# Substitutions in an antibody Fv designed against sulfurtransferase TusA

Target, sulfurtransferase TusA: MTTTKLDLTGLKCPLPALKTRKALKSVTPGDFLEVHCTDPLSVIDIPNLIRETGDKVEITERSDARIVFLIEKTNGTIDKSNNASPRT

Starting Fv, numbered sequentially along each chain: VH: EVQLVQSGAEVKKPGASVKVSCKASGYGSRVLTIHWVRQAPGQGLEWIGYIIGPPGKTTYRRKFQGRVTMTADTSTSTVYMELSSLRSEDTAVYYCARPGVWISLPGQLHYWGQGTLVTVSS VL: DVQVTQSPSSLSASVGDRVTITCRSSQSLDSSFGIPGLSWYLHKPGKAPQLLIYEASNRASGVPDRFSGSGSGTDFTLTISSLQPEDFATYYCQQRLNNVGTFGQGTKVEIK

Folding the sequences together gives this model.
């Protein structure tokens, strides 16, 4: 089980989602991608991306300075019991 | 369905340590995020901190830093909270709790364990 | 540390009453990432707490519409539009600031 850090701080829409999608291609199922963002739009863009890929995501840090997402790479099968959707 | 099952009640002397377990099931993610909350007799709810496992990141309320240690065993889906240097004021029911599926942060504790009574008496 | 104060500490009410409980934070809970980290819980003796409202105004799954939350900044309100017998309990707000959670001291709602 491996966690890869992806530092996207300072980047703005659409780059955080584009770079996260690219990085996920190199992540093995069962491993994790930890994404660091400062763009306020990332709270919408990253969860929406992960809903499309069928992976799983949690927000693990949310402060005025940054937001951190922990993404679990799955086998690409959509899991209805854990289909991620941001809740306001 | 998500379930959190805690270890049984403990009686301890002042100065001792206690280790409470919380086993999670029915959660579809390998991310094991658990918060700990206690209630002393006649008092309100008090948040202690949380662990995100993996990777094992912890955040503790300042009051408990230095006395609390949280660990996670992902192979058994179990989190442990150890509180050391116990005082009579630590007598409380200790709850583990899990936020919603896509968030690890405080403020959305959807799922709760049954509680573990820890009694500290001389 | 951010302080969170509930009011009132207790109240007596009858079935059918409208009940309002307030929660005040010593610092604003507004965030550049949008939504205030303020939630409301119900707690009965011998049972685990139950989440009612998260992010100031969102009802948790299975919570009846008589429960509503509102507010922003430092001031937040839980409203029960028509109190039911099962609603006699202690209510807690919890604020989130900088990944730290803090509960208010609680509001006990008793039958009149």
């Amino acid at each position: 089980m491996t966690t890869t850090k992806l530092d996207l701080t300072g980047l703005k829409c659409p780059l955080p989602a584009l770079k996260t999608r690219k990085a996920l291609k190199s992540v093995t199922p069962g491993d994790f991608l930890e994404v660091h963002c400062t763009d306020p739009l990332s709270v919408i863009d990253i969860p929406n991306l992960i809903r499309e890929t069928g992976d799983k995501v949690e927000i693990t840090e949310r402060s005025d300075a940054r937001i951190v997402f922990l993404i679990e790479k799955t086998n690409g099968t959509i899991d209805k019991s854990n289909n991620a959707s941001p809740r306001t | 369905e998500v379930q959190l099952v805690q270890s049984g009640a403990e009686v301890k002397k002042p100065g001792a340590s206690v280790k409470v377990s919380c086993k999670a099931s029915g959660y579809g993610s390998r991310v094991l995020t658990i918060h700990w909350v206690r209630q002393a007799p006649g008092q309100g709810l008090e948040w202690i901190g949380y662990i995100i496992g993996p990777p094992g990141k912890t955040t503790y309320r300042r009051k408990f830093q230095g006395r609390v240690t949280m660990t996670a065993d992902t192979s058994t889906s179990t989190v442990y909270m150890e509180l050391s240097s116990l005082r009579s004021e630590d007598t409380a029911v200790y709850y583990c709790a899990r936020p919603g599926v896509w968030i690890s942060l405080p403020g959305q504790l959807h799922y709760w364990g049954q509680g573990t009574l820890v009694t500290v008496s001389s | 540390d951010v302080q969170v104060t509930q009011s009132p500490s207790s109240l007596s009410a009858s079935v059918g009453d409208r009940v309002t409980i307030t929660c005040r934070s010593s610092q604003s809970l507004d965030s550049s990432f949008g939504i205030p980290g303020l939630s409301w819980y119900l707690h009965k003796p011998g049972k685990a707490p139950q989440l009612l409202i998260y992010e100031a105004s969102n009802r948790a799954s299975g919570v009846p519409d008589r429960f509503s939350g509102s507010g922003s900044g430092t001031d937040f309100t839980l409203t029960i539009s028509s109190l039911q017998p099962e609603d006699f309990a202690t209510y807690y707000c919890q604020q989130r600031l900088n990944n730290v959670g803090t509960f208010g001291q609680g509001t006990k709602v008793e039958i009149k």

All structures and binding changes are computed predictions, unconfirmed by measurement.

## 1. VH V31I/P55T

With VH V31I/P55T in place, the target is predicted to be engaged better than by the starting design, and this variant becomes the parent. VH Ile31 keeps valine's contacts with target Phe32, Glu58 and Leu70 and also reaches Val57 and Glu72. VH Thr55 grazes the target, where proline made no steady contact. Fuller hydrophobic packing may explain the gain, but the pose also shifts, and neither substitution is tested alone.

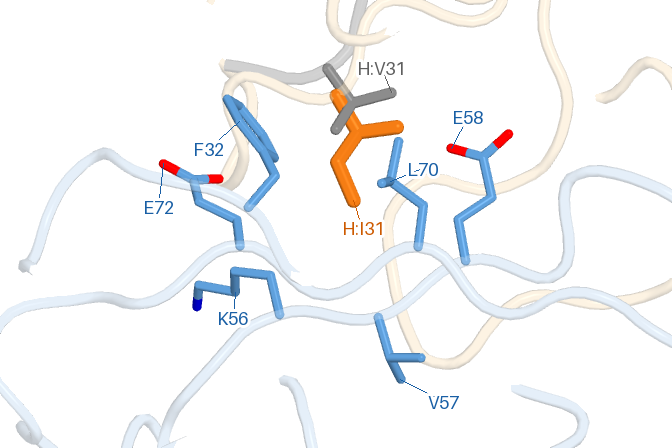
VH V31I, old side chain gray and new orange, with target residues including Phe32, Val57 and Leu70 in blue. Each close-up shows one of several predicted models, with close polar atoms joined by dashes; only those that persist from model to model count as bonds in the text.

## 2. VL N98S

VL N98S makes predicted binding no different, so the parent stands. Asparagine lightly contacts target Arg62, Ser63 and Asp64, whereas serine brushes only Arg62. Such marginal contacts appear to contribute little.

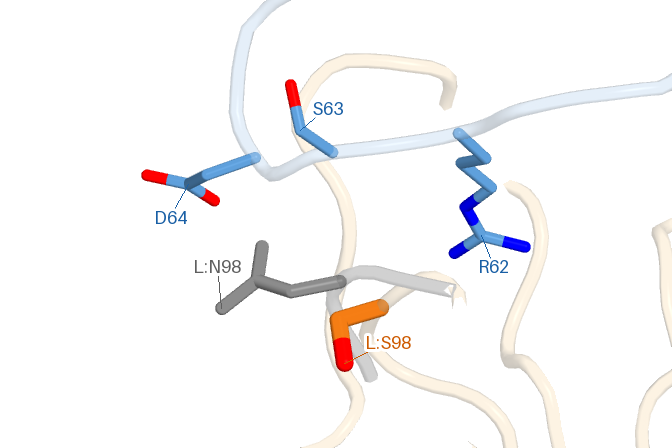
VL N98S beside target Arg62, Ser63 and Asp64.

## 3. VH K57D/R98L

With VH K57D/R98L introduced, predicted affinity falls sharply, and the pair is dropped. Two salt bridges disappear: VH Lys57 to target Glu61 and VH Arg98 to target Glu58. Neither replacement makes steady contact. Removing two positive charges and adding a negative one probably suits this acidic stretch poorly.

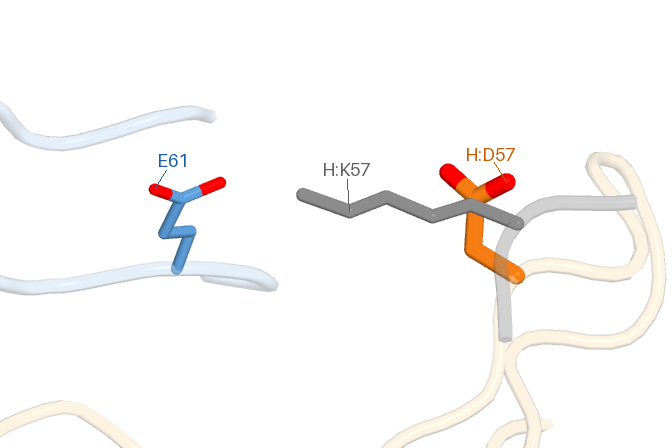
VH K57D with target Glu61.

## 4. VH I52V/VL I35F

VH I52V/VL I35F is computed to stabilize binding and is carried forward. Both positions keep their roles: VH Val52 rests against target Thr60, and the VL Phe35 backbone hydrogen-bonds to target Arg62. The benefit may be indirect, since VH Tyr50 gains a hydrogen bond to the target Thr60 backbone, while VH Ile31 and VL Phe33 extend their packing.

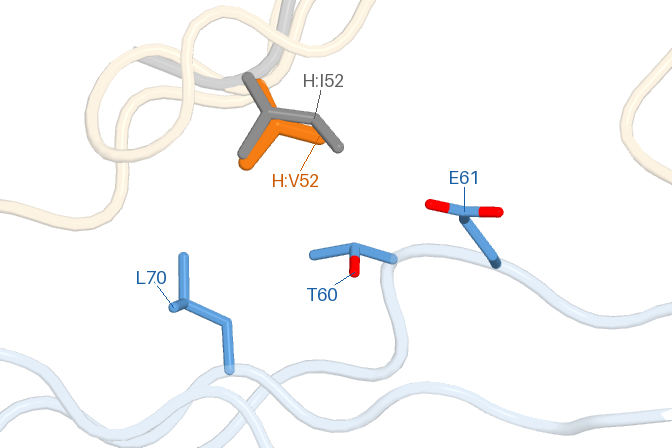
VH I52V near target Thr60, Glu61 and Leu70.

## 5. VH I103F/VL F33D

VH I103F/VL F33D amounts to a predicted downgrade and is not kept. VH Ile103 fits against target Pro47, Val57 and Ile59, whereas phenylalanine makes only glancing contacts. VL Phe33 covers a broad target patch including Pro40, Val43 and Ile67; aspartate retains packing only with Val43, although it forms a salt bridge with target Arg62. The new ion pair apparently cannot offset the nonpolar contact lost across the two sites.

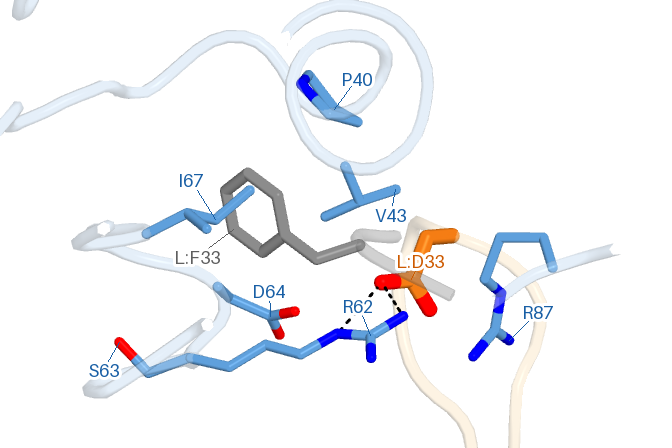
VL F33D among target residues including Pro40, Val43, Arg62 and Ile67.

## 6. VL R96F

With VL R96F in place, the modelled Fv engages the target better than the parent does, and replaces it. Arginine only skims target Thr60, and phenylalanine has no steady contact, so direct packing does not explain the gain. VL Arg96 lies near target Arg62 in the starting design, making relief of charge repulsion plausible. The VL Phe33 backbone also gains a hydrogen bond to that target arginine.

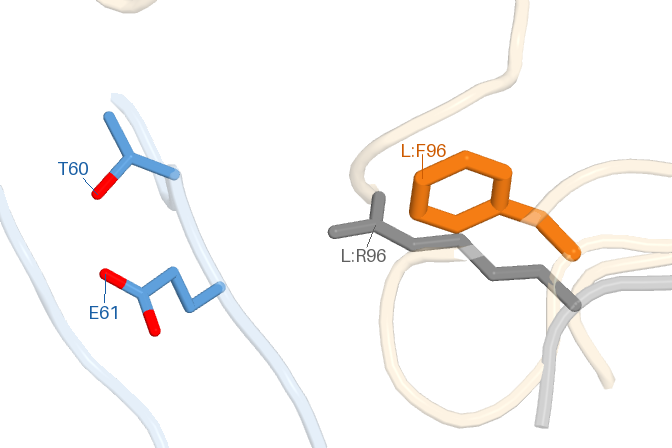
VL R96F with target Thr60 and Glu61.

## 7. VH G28N/VL F35N

VH G28N/VL F35N leaves predicted binding about the same and is not adopted. VH Asn28 turns glycine's faint contact with target Lys56 into a backbone hydrogen bond. VL Asn35 preserves the backbone bond to target Arg62, as isoleucine and phenylalanine do, suggesting that this bond needs no particular side chain.

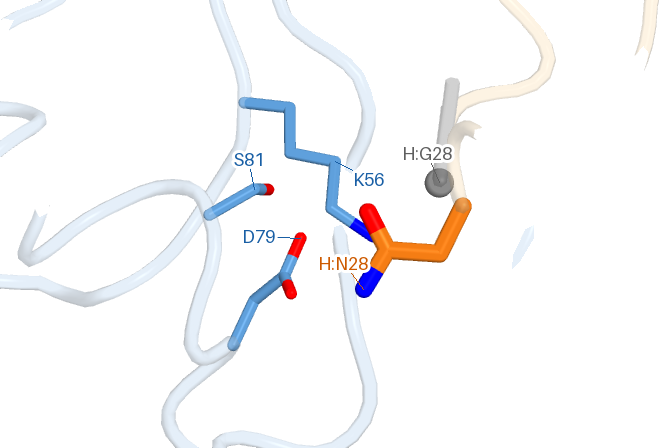
VH G28N near target Lys56, Asp79 and Ser81.

## 8. VH K57N

With VH K57N introduced, computed affinity holds steady, and the parent is retained. Lysine's salt bridge to target Glu61 gives way to light contact with Glu34 and Glu61. The bridge therefore seems dispensable, which points to the loss of VH Arg98, the added aspartate, or both as the problem in variant 3.

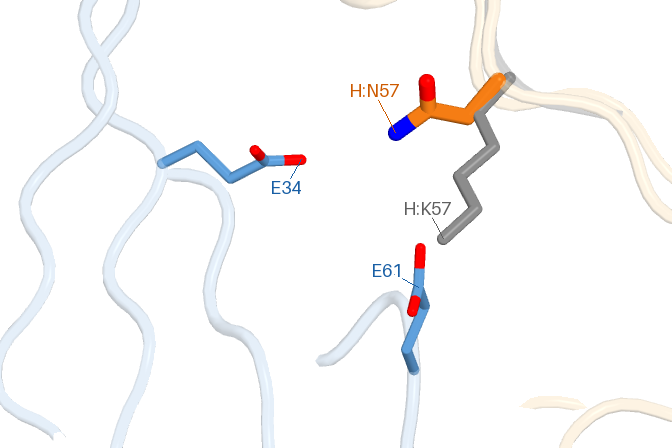
VH K57N beside target Glu34 and Glu61.

## 9. VH P54L/R98Y

VH P54L/R98Y is predicted to be strongly destabilizing for binding and is rejected. VH Leu54 still lies against target Phe32 and Leu70 but lacks proline's backbone hydrogen bond to Thr3. VH Tyr98 loses the salt bridge to target Glu58, and the contacts of VH Ile31 and Ile103 shrink. Removal of VH Arg98, shared with variant 3, is the likeliest cause, although neither variant isolates it.

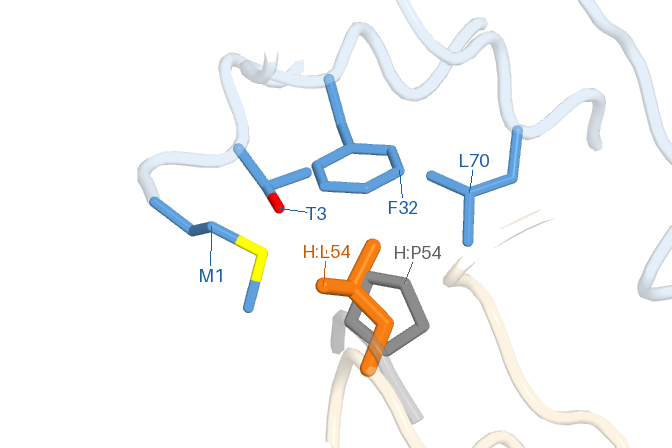
VH P54L with target Met1, Thr3, Phe32 and Leu70.

## 10. VH P54A

VH P54A is a neutral substitution in the prediction, and the parent keeps proline. Alanine retains contact with target Phe32 but gives up Leu70 and the bond to Thr3. VH Thr55 now meets target Leu70, perhaps compensating. Loss of that hydrogen bond alone is thus unlikely to explain variant 9.

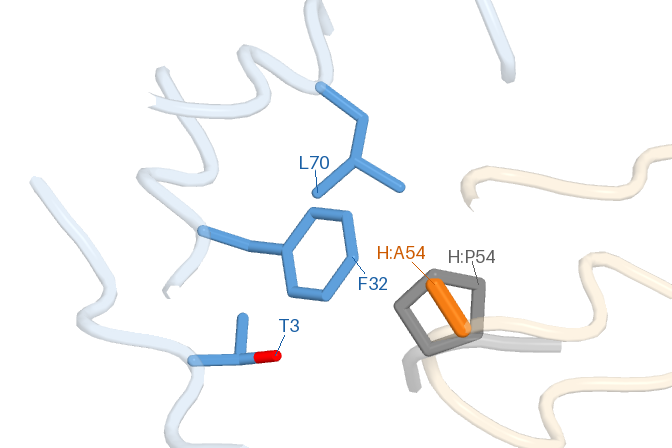
VH P54A with target Thr3, Phe32 and Leu70.

## 11. VL G34V

With VL G34V in place, the target is expected to be engaged worse than by the parent, so glycine stays. Both residues only graze target Val43 and Arg62, and the contacts do not explain the loss. A branched side chain may strain the loop that presents VL Phe33.

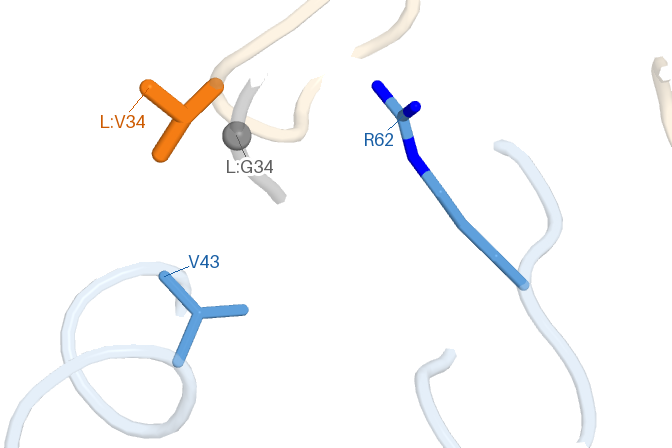
VL G34V beside target Val43 and Arg62.

## 12. VH G28T/W102D

VH G28T/W102D makes no clear difference to predicted binding and is set aside. VH Gly28 brushes target Lys56 and VH Trp102 leans on target Arg51, while neither replacement holds a steady contact. Despite its size, the tryptophan appears to add little.

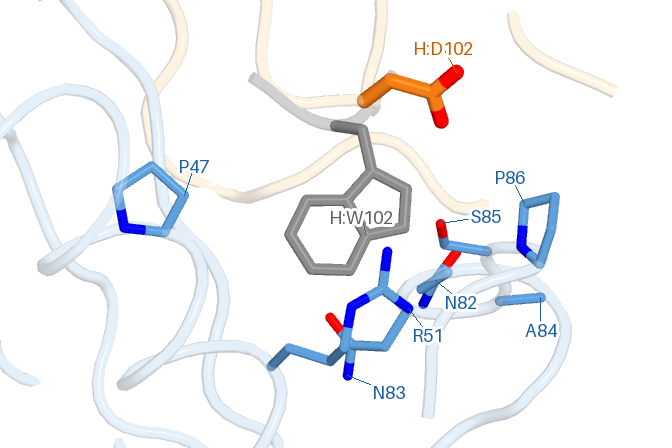
VH W102D near target residues including Pro47, Arg51 and Ser85.

## 13. VH W102L/VL N98D

With VH W102L/VL N98D introduced, modelled affinity stays level, and the parent is unchanged. VH Leu102 trades target Arg51 for packing and a backbone hydrogen bond with Val57. VL Asn98, which in this parent bonds to the target Asp64 backbone, becomes a negative charge near that acidic residue. The effects may cancel, or both may be small.

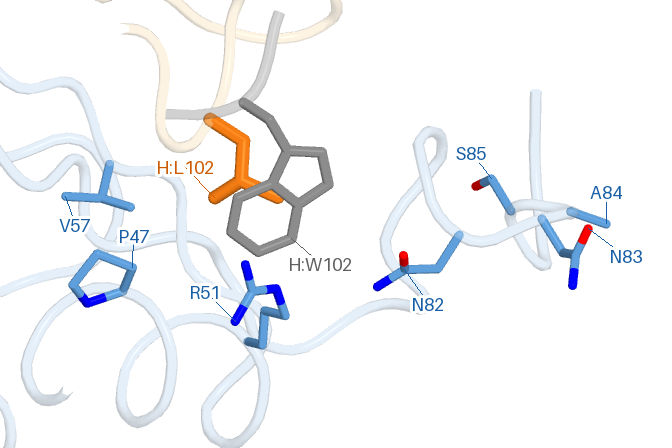
VH W102L near target residues including Pro47, Arg51 and Val57.

## 14. VH R30K/V52N

VH R30K/V52N is computed to destabilize binding and is discarded. VH Lys30 keeps arginine's contacts with target Phe32 and Glu72 but loses Met1. Polar VH Asn52 only skims target Thr60, where valine and isoleucine both sit closely. Either loss of packing could be responsible.

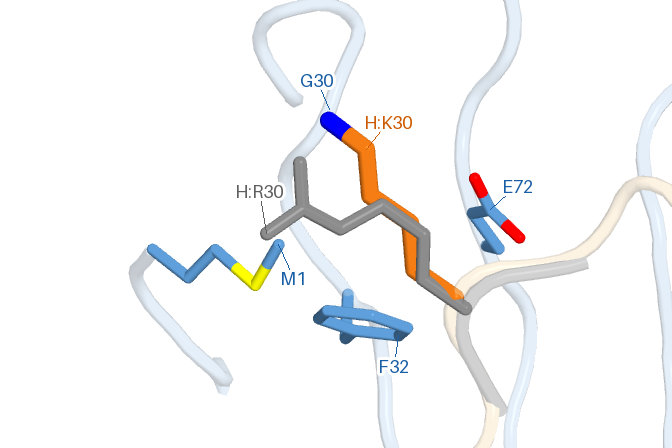
VH R30K with target Met1, Gly30, Phe32 and Glu72.

## 15. VH W102F

VH W102F counts as neutral for predicted binding and is not carried forward. Phenylalanine contacts target Ser85 instead of Arg51, and VH Tyr27 gains a hydrogen bond to target Glu58. Together with the aspartate and leucine variants, this suggests a permissive position.

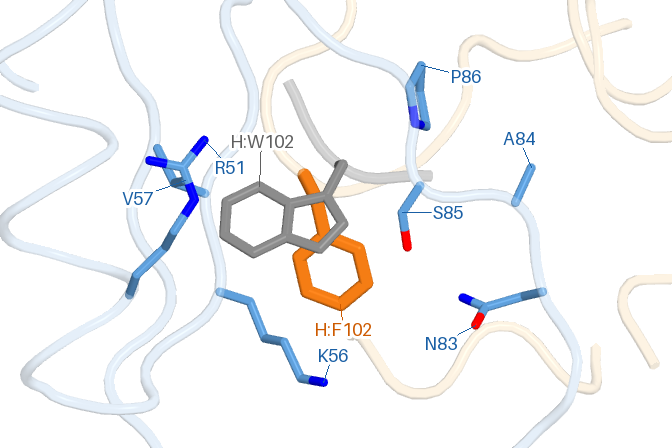
VH W102F near target residues including Arg51, Val57 and Ser85.

## Best design and what the predictions favor

Variant 6 is the best overall, carrying VH V31I/I52V/P55T and VL I35F/R96F. It is predicted to bind far better than the starting Fv, with a confidently modelled interface.

Final sequence: VH: EVQLVQSGAEVKKPGASVKVSCKASGYGSRILTIHWVRQAPGQGLEWIGYIVGPTGKTTYRRKFQGRVTMTADTSTSTVYMELSSLRSEDTAVYYCARPGVWISLPGQLHYWGQGTLVTVSS VL: DVQVTQSPSSLSASVGDRVTITCRSSQSLDSSFGFPGLSWYLHKPGKAPQLLIYEASNRASGVPDRFSGSGSGTDFTLTISSLQPEDFATYYCQQFLNNVGTFGQGTKVEIK

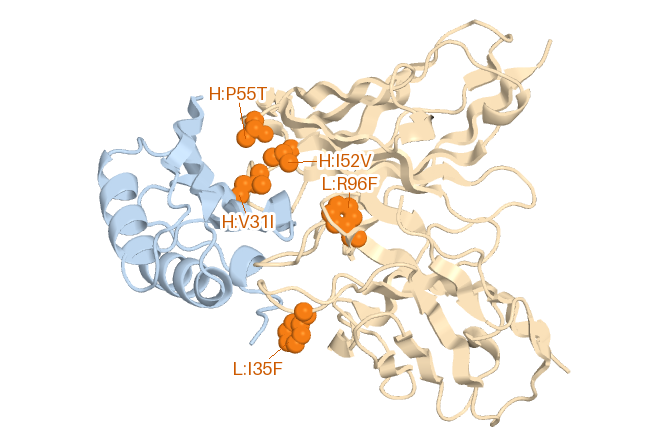
The final complex, with TusA pale blue, the Fv pale orange and side chains that differ from the start as orange spheres.

The predictions favor a binder that covers target Val57 to Arg62 and the nonpolar patches on either side. In the centre, they favor a positive side chain, VH Arg98, paired with target Glu58, and a small aliphatic residue at VH 52 against target Thr60. On the flanks, they favor branched hydrophobic residues at VH 31, facing target Phe32 and Leu70, and at VH 103, facing target Pro47 and Ile59, plus an aromatic ring at VL 33 over target Pro40, Val43 and Ile67. These preferences are inferred from paired substitutions.

Single substitutions support glycine over valine at VL 34 and phenylalanine over arginine at VL 96, and show some latitude at VH 54, 57 and 102 and at VL 98. The changes to avoid are those that leave target Glu58 without its charged partner, replace nonpolar packing with polar groups, or place positive charge near target Arg62.